Researcher: What surface does the nanobody cover on this target, a DUF1311 domain-containing protein from Phyllobacterium salinisoli?

The target sequence is: MMRNATVAGLLFLGVMPALAETNNFDCNNALTQAEMDSCASQAYEAADAELNKVYKQVVAAMQAKDKAGPQANGDSGSALEALRQAQRAWISYRDRQCELAGLEARGGTMEPMLVSSCLARLTRSRTKQLKQILLSSER

The starting nanobody is: QVQLQESGGGLVQPGGSLRLSCAASGSISSIFRVGWYRQPPGKQREWVATILSEGDTSYADSVKGRFAISRDNAKNTVYLQMNDLKPEDTAVYYCNALTPKGSSWGQGTQVTVSS

A model of the two together, with the target as the first chain:
Amino acid sequence: MMRNATVAGLLFLGVMPALAETNNFDCNNALTQAEMDSCASQAYEAADAELNKVYKQVVAAMQAKDKAGPQANGDSGSALEALRQAQRAWISYRDRQCELAGLEARGGTMEPMLVSSCLARLTRSRTKQLKQILLSSER
Amino acid sequence: QVQLQESGGGLVQPGGSLRLSCAASGSISSIFRVGWYRQPPGKQREWVATILSEGDTSYADSVKGRFAISRDNAKNTVYLQMNDLKPEDTAVYYCNALTPKGSSWGQGTQVTVSS
């Protein structure tokens, strides 16, 4: 019944995803304060995504450590709980420290860049610390 | 579920070399860490080396400069190249793979360094 042999012309949509259109100027060539703010924000977003990925891996490592059991010493707490407490304390430290970093430009157009650059830097450093936990021996 | 199979162990003279293999099968795409461990005769299991999925590595002090961990993604295999072997390297060697759901161990492969 529905035998339409008519083939509509092929639609060649240049479907390059709009993700290439996210105001991606080359951050090596950022010249305006708005561009610098945006690039610092993007650096923080990338650093935060990497931290969250590594943090989940460390969570799994601590869960495996707790599951192997505290054979010998102490039931002072789980490795997972120690990790969570350390991460919460680190987040509080990061936020307060980066507020300090922004103080020199409070209320100005440069403040977002200073805050975001600090956040990115501290977040990359934290990710490195968490990777060391993954790399260390399971004693 | 991840299954691991070690191979490449054997008898070797002091100063010799061996390459251990840890072949992974099953749900391997979620593995983010592989480690080599060893259990010397009469002793507790000890950590030897680790490789992350991104390629970062670390080594116990006793093997730095002599052992190298590496990965072949096409074969889903992690290697431990052991050079300049010493009698104290004699142990059963195990690999361990870590995923979000927990860790898996292989059965082990014997390495004996003896004259």
């Amino acid at each position: 019944m529905m035998r339409n042999a008519t083939v509509a012309g092929l639609l060649f949509l240049g479907v390059m995803p709009a993700l290439a259109e996210t105001n991606n100027f080359d951050c090596n060539n950022a010249l305006t304060q708005a561009e610098m703010d945006s690039c610092a924000s993007q650096a923080y977003e990338a650093a935060d995504a990497e931290l969250n990925k590594v943090y989940k891996q460390v969570v799994a490592a601590m869960q495996a450590k707790d599951k192997a059991g505290p054979q010998a010493n102490g039931d002072s707490g789980s490795a997972l709980e120690a990790l969570r407490q350390a991460q919460r304390a680190w987040i509080s430290y990061r936020d307060r420290q980066c507020e300090l970093a922004g103080l020199e430009a409070r209320g100005g157009t440069m403040e977002p860049m200073l805050v975001s650059s600090c956040l990115a830097r501290l977040t990359r450093s934290r990710t490195k610390q968490l990777k060391q936990i993954l790399l260390s021996s399971e004693r | 579920q991840v299954q691991l199979q070690e191979s490449g162990g054997g008898l070797v003279q002091p100063g010799g070399s061996l390459r251990l293999s840890c072949a992974a099968s099953g749900s391997i795409s979620s593995i983010f860490r592989v480690g080599w461990y060893r259990q010397p005769p009469g002793k507790q299991r000890e950590w030897v080396a680790t490789i992350l999925s991104e390629g970062d590595t670390s080594y116990a002090d006793s093997v730095k400069g002599r052992f190298a961990i590496s990965r072949d993604n096409a074969k889903n295999t992690v290697y431990l190249q052991m050079n300049d072997l010493k009698p104290e390297d004699t142990a059963v060697y195990y690999c361990n793979a870590l995923t979000p759901k927990g860790s898996s161990w292989g059965q082990g492969t014997q390495v004996t360094v003896s004259s």

Modeller: It covers two helical stretches of the target, one around Gln57 and Ala60, the other around Leu134, Leu135 and Glu138. Numbering is sequential along each chain, with no antibody scheme. All structures and binding effects here are computed, not measured.

Researcher: Each round mutates the parent, the best design so far. Take threonine 50 to glycine with leucine 52 to isoleucine, in CDR2: better, worse or equivalent?

Modeller: A better binder, by prediction, so this becomes the parent. Gly50 nearly lets go of target Leu135, while Ile52 keeps target Leu134 and Leu135 and adds Lys131. Binder Ser53 gains a hydrogen bond to target Gln57. The loop may settle more snugly, though neither mutation is isolated.

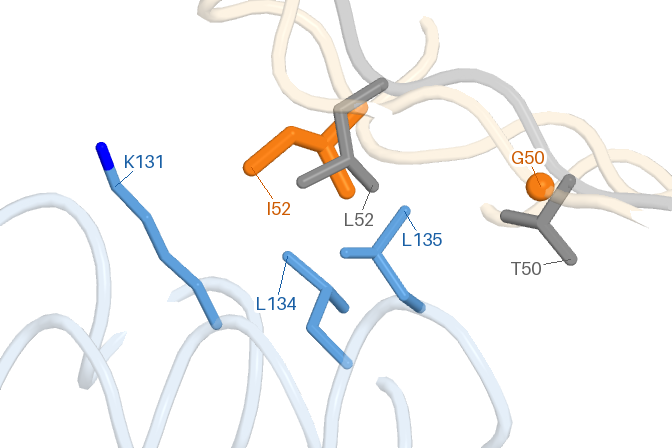
Threonine 50 to glycine and leucine 52 to isoleucine, with old side chains gray, new ones orange, and target Lys131, Leu134 and Leu135 blue. These views use one predicted model apiece and draw its polar contacts as dashes; a bond that most other predictions lack is treated as absent in the text.

Researcher: Is binding worse with phenylalanine 32 to tryptophan, arginine 33 to leucine and asparagine 96 to tyrosine?

Modeller: Yes, it is predicted to be far worse, with no reliable placement. In the parent's CDR1, Phe32 rests on target Gln57 and Ala60, and Arg33 hydrogen-bonds to target Ser137 and the Leu134 backbone. Leucine cannot make those bonds, but the two bulkier rings may share the blame.

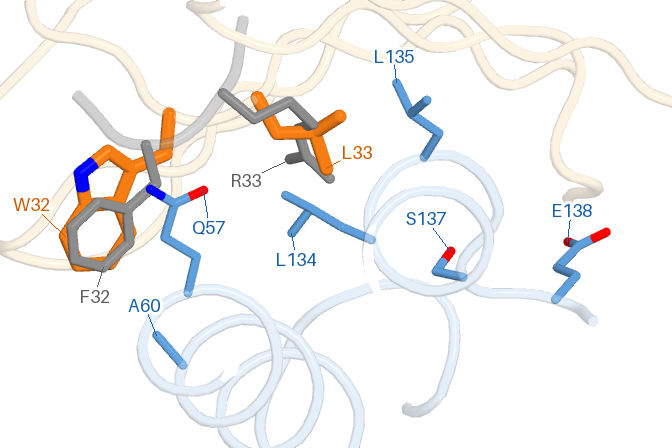
Phenylalanine 32 to tryptophan and arginine 33 to leucine, near target Gln57, Ala60, Leu134 and Ser137.

Researcher: Could serine 53 to tyrosine strengthen binding?

Modeller: No, it is expected to weaken it. Serine's hydrogen bond to target Gln57 goes, tyrosine finds no lasting partner, and binder Glu54 loses its salt bridge to target Lys53. The ring probably carries its hydroxyl too far out.

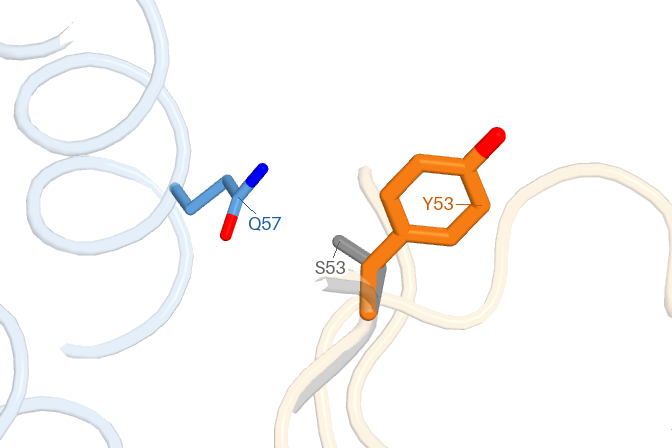
Serine 53 to tyrosine, beside target Gln57.

Researcher: How do you rate phenylalanine 32 to proline with serine 58 to alanine?

Modeller: Far worse in prediction, and the binding mode becomes uncertain. Proline removes the aromatic ring from target Gln57 and Ala60 and may distort CDR1. Ser58 lay against target Leu135, and this round cannot separate the two effects.

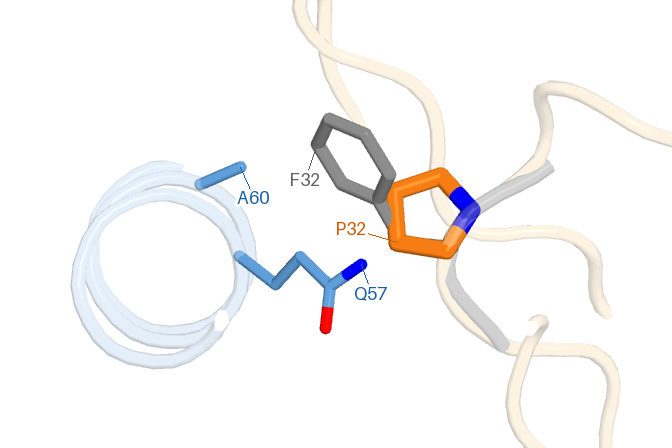
Phenylalanine 32 to proline, by target Gln57 and Ala60.

Researcher: Is arginine 33 to tyrosine worse than the parent?

Modeller: Yes, predicted binding falls. Tyrosine still touches target Leu135 but gives up the hydrogen bonds to Ser137 and the Leu134 backbone. A rigid ring apparently cannot replace arginine's flexible reach and multiple donors.

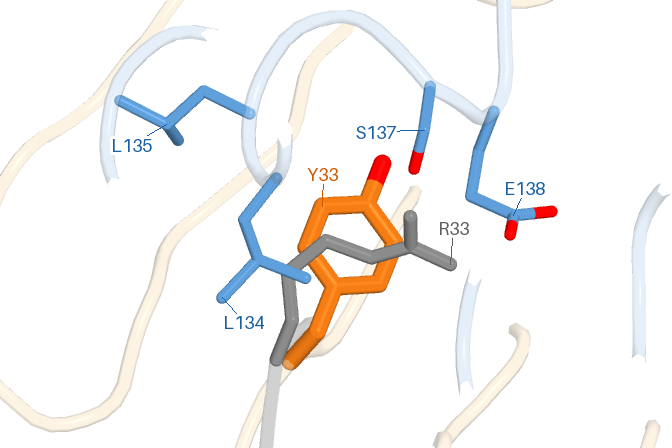
Arginine 33 to tyrosine, with target Leu134, Leu135, Ser137 and Glu138.

Researcher: Might threonine 57 to leucine, leucine 98 to arginine and lysine 101 to glutamate improve affinity?

Modeller: No, computed binding drops sharply, leaving no trustworthy pose. Binder Thr57 and Lys101 only graze the target, whereas Leu98 in CDR3 sits on target Ala60 and Ala61. A charge on that nonpolar patch is a plausible cause, though not isolated.

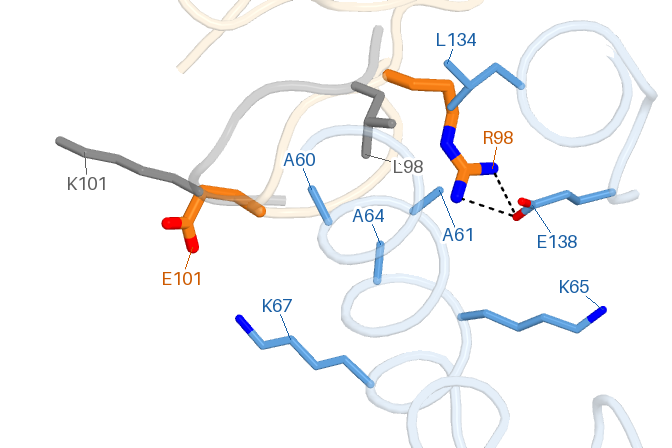
Leucine 98 to arginine and lysine 101 to glutamate, near target Ala60, Ala61 and Lys67.

Researcher: What is the verdict on lysine 101 to arginine?

Modeller: Roughly equivalent in prediction, so the parent stays. Lysine only brushes target Lys67, and arginine holds no steady contact. Swapping like charges at the rim seems to matter little.

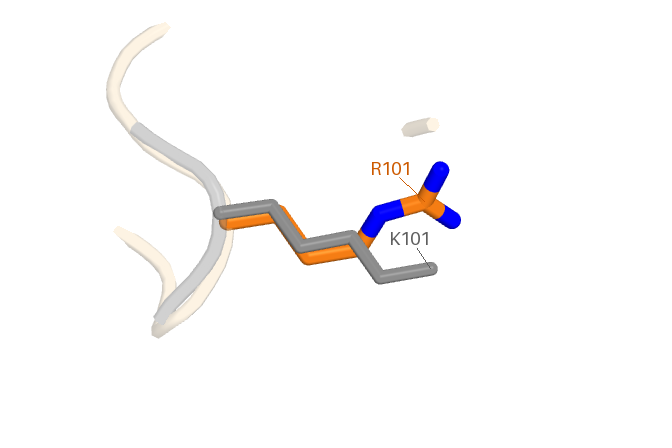
Lysine 101 to arginine, with no target residue close enough to draw.

Researcher: Does serine 58 to asparagine weaken binding?

Modeller: No, it is modelled as about the same, and is not kept. Asparagine stays on target Leu135 and adds a hydrogen bond to Gln132, but binder Ser53 and Glu54 lose theirs to target Gln57. The gains and losses may cancel.

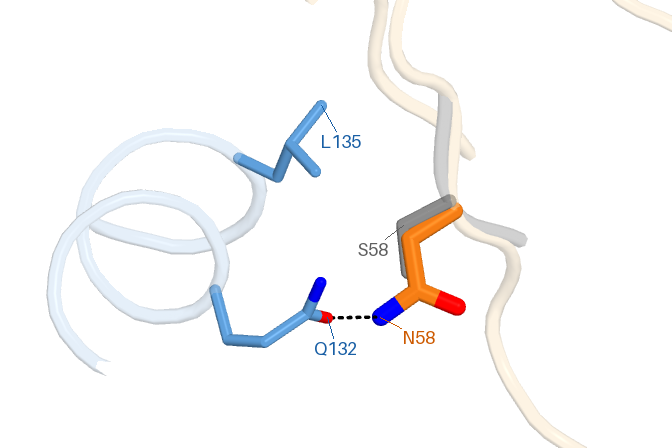
Serine 58 to asparagine, beside target Gln132 and Leu135.

Researcher: Could arginine 33 to asparagine with serine 103 to glycine help?

Modeller: No, predicted binding is far worse, with no dependable placement. Asparagine is polar but probably too short to bridge target Leu134 and Ser137. Binder Ser103 hardly meets target Ala64, although glycine there could loosen CDR3.

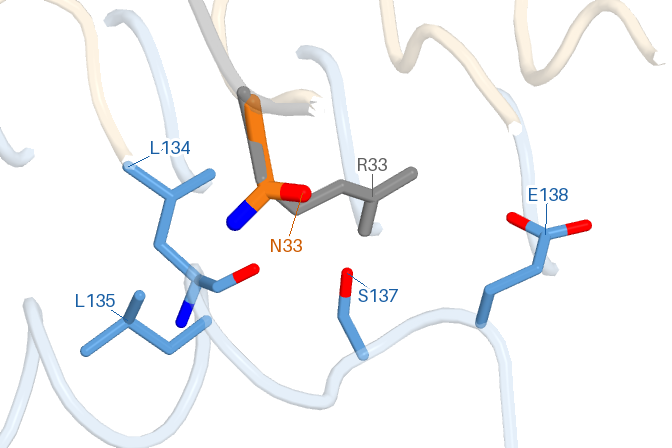
Arginine 33 to asparagine, laid onto the parent's pose near target Leu134 and Ser137.

Researcher: Where does glutamate 54 to lysine land?

Modeller: Far below the parent in predicted binding, without a credible pose. Glutamate sits near the like charge of target Glu50, but forms a salt bridge with Lys53 and a hydrogen bond with Gln57. Reversing the charge probably brings repulsion from target Lys53 and Lys131.

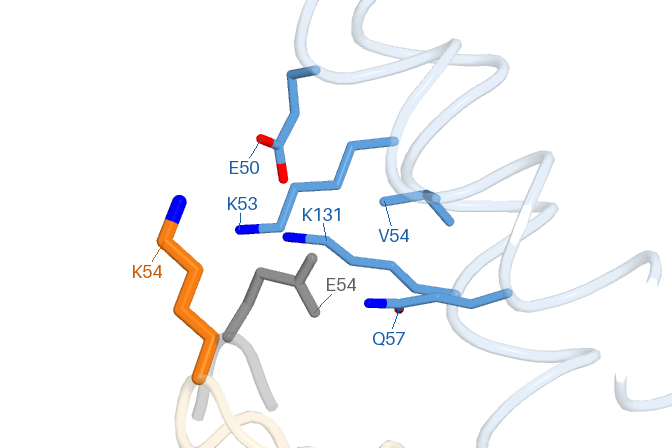
Glutamate 54 to lysine, among target Glu50, Lys53, Gln57 and Lys131.

Researcher: Is serine 103 to leucine a worse binder?

Modeller: No, it is predicted to be better, and becomes the parent. Where serine skimmed target Ala64, leucine packs against it, plausibly extending the nonpolar contact made by binder Leu98. Binder Arg33 and the framework residues Tyr37 and Trp47 also gain contacts with target Glu138, while losing some around Leu135.

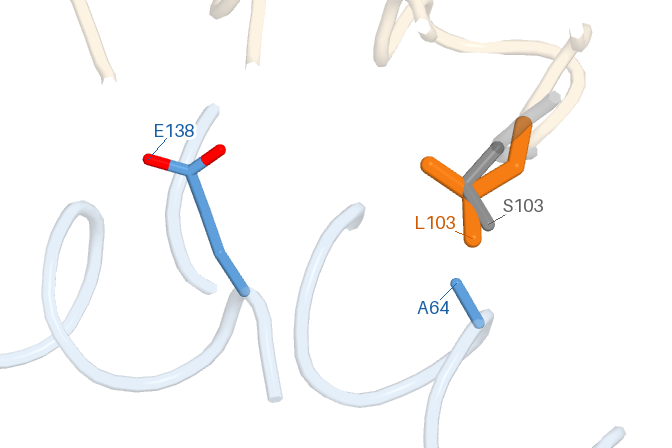
Serine 103 to leucine, with target Ala64 and Glu138.

Researcher: Could phenylalanine 32 to alanine, arginine 33 to isoleucine and valine 34 to arginine boost binding?

Modeller: No, a large loss is predicted, and the pose is unresolved. CDR1 gives up both its ring on target Gln57 and Ala60 and its salt bridge to Glu138. A new arginine at position 34, where valine scarcely reached Glu138, does not appear to compensate.

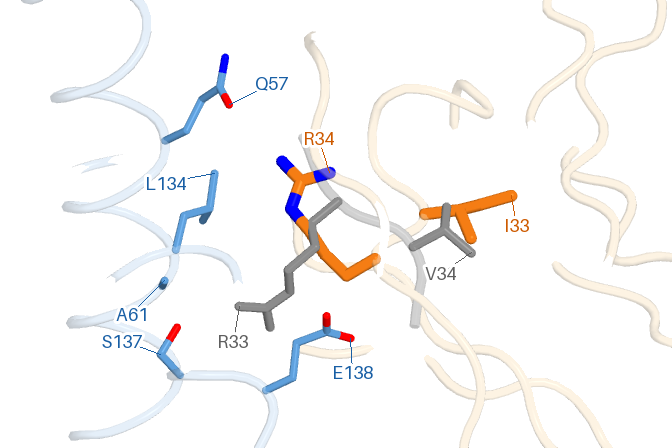
Arginine 33 to isoleucine and valine 34 to arginine, laid onto the parent's pose near target Leu134, Ser137 and Glu138.

Researcher: Assess glutamate 54 to glutamine, serine 58 to alanine and asparagine 96 to glutamine.

Modeller: A better binder in prediction, and all three carry forward. Gln54 keeps target Gln57 and Lys131, adds Val54, and no longer puts a negative charge near Glu50. Ala58 still lies on target Leu135, and Gln96, like asparagine, only grazes Glu138. Relief of repulsion is a reasonable explanation, but no mutation earns the credit alone.

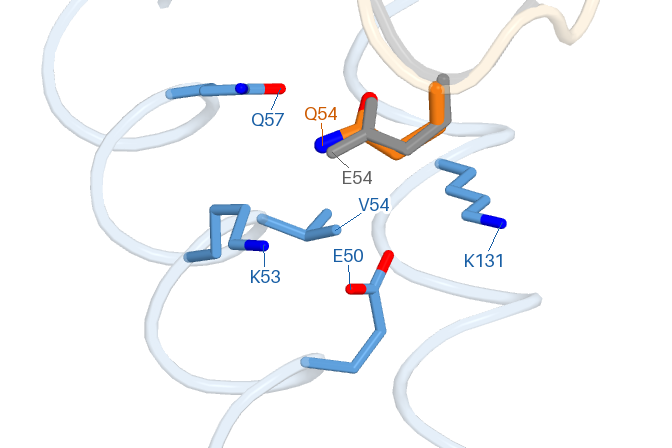
Glutamate 54 to glutamine, among target Glu50, Val54, Gln57 and Lys131.

Researcher: Do tyrosine 59 to arginine and leucine 98 to tyrosine make binding worse?

Modeller: Yes, far worse by prediction. Tyr98 keeps target Ala61 but loses Ala60, and Arg59 drops a faint contact with target Arg139. Binder Arg33 also loses its bonds to target Ser137 and Glu138, suggesting that one or both mutations shift the whole interface.

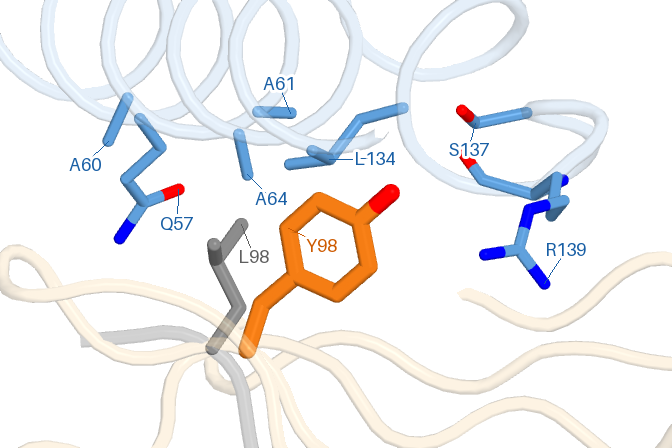
Leucine 98 to tyrosine, near target Ala60, Ala61 and Ala64.

Researcher: Could aspartate 56 to arginine raise affinity?

Modeller: No, predicted affinity falls steeply, and no convincing pose emerges. Aspartate forms a salt bridge with target Lys131, so arginine likely turns attraction into repulsion.

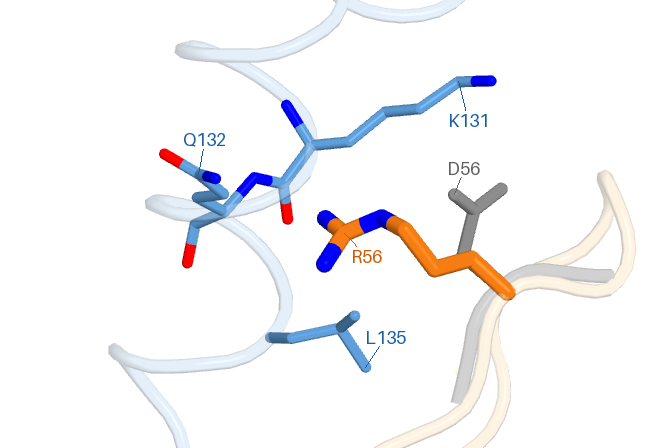
Aspartate 56 to arginine, laid onto the parent's pose beside target Lys131.

Researcher: How does glycine 50 to lysine with serine 53 to tyrosine compare?

Modeller: Worse, as modelled. Lys50 reaches target Leu135, but binder Arg33 loses contacts with target Leu134, Ser137 and Glu138, perhaps through crowding. Tyr53 again forfeits the hydrogen bond to target Gln57, and was unfavorable alone, so lysine's share is unclear.

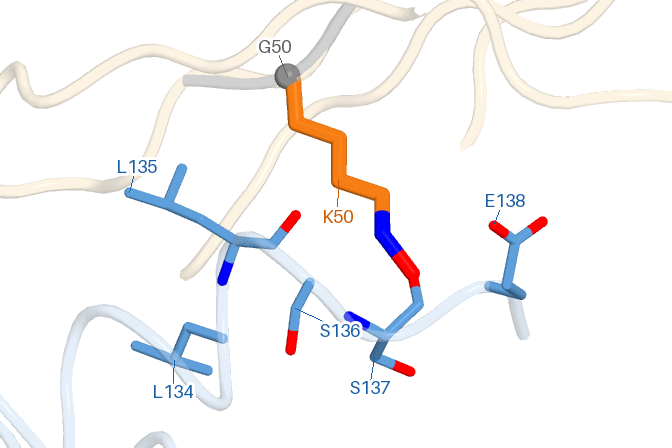
Glycine 50 to lysine, near target Leu134, Leu135 and Glu138.

Researcher: Is binding worse with isoleucine 52 to phenylalanine, glutamine 54 to glycine and alanine 58 to glutamate?

Modeller: Yes, it is predicted to be far worse, and in a different pose. Phe52 leaves target Lys131, Leu134 and Leu135 for target Glu99 and Leu103, Gly54 has no stable partner, and Glu58 pairs with target Arg106. Added bulk and charge may no longer suit the original leucine patch.

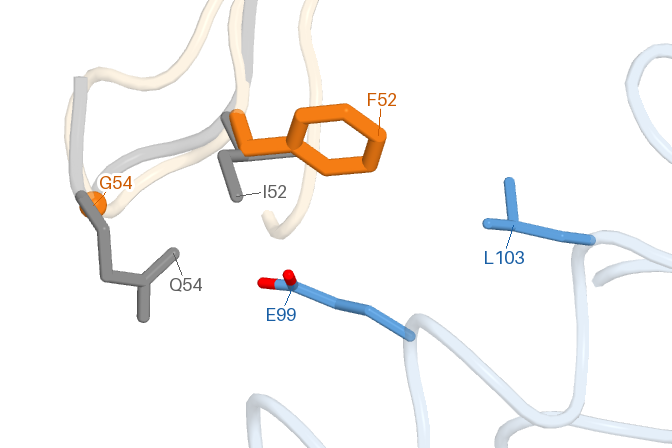
Isoleucine 52 to phenylalanine and glutamine 54 to glycine, with the parent laid onto the new pose near target Glu99 and Leu103.

Researcher: Which design is best overall, and what does this target want?

Modeller: The best carries Gly50, Ile52, Gln54, Ala58, Gln96 and Leu103. Its predicted binding is far better than the start's, with moderate confidence in the interface.

Its sequence is: QVQLQESGGGLVQPGGSLRLSCAASGSISSIFRVGWYRQPPGKQREWVAGIISQGDTAYADSVKGRFAISRDNAKNTVYLQMNDLKPEDTAVYYCQALTPKGLSWGQGTQVTVSS

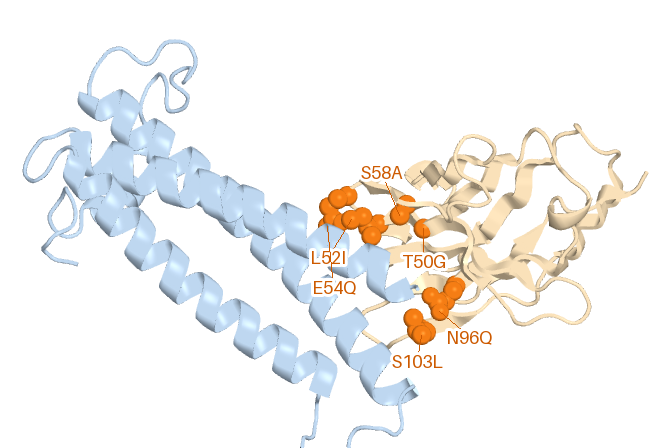
The final complex, with the target pale blue, the binder pale orange and side chains that differ from the start as orange spheres.

Modeller: The predictions favor aliphatic binder side chains on the nonpolar patches: Ile52 on target Leu134 and Leu135, Leu98 on Ala60 and Ala61, and Leu103 on Ala64. They favor keeping the binder's Phe32 ring on target Gln57 and Ala60, and its long, positive Arg33 for target Leu134, Ser137 and Glu138, supported by framework Tyr37 and Trp47.

In CDR2, they favor small Ser53 and neutral Gln54 for hydrogen bonds to target Gln57, acidic Asp56 opposite target Lys131, and compact, uncharged residues at 50 and 58. They argue against replacing binder Arg33, placing a large ring at 53, or putting positive charge at 54 or 56, and, less directly, against charge or added bulk at 98.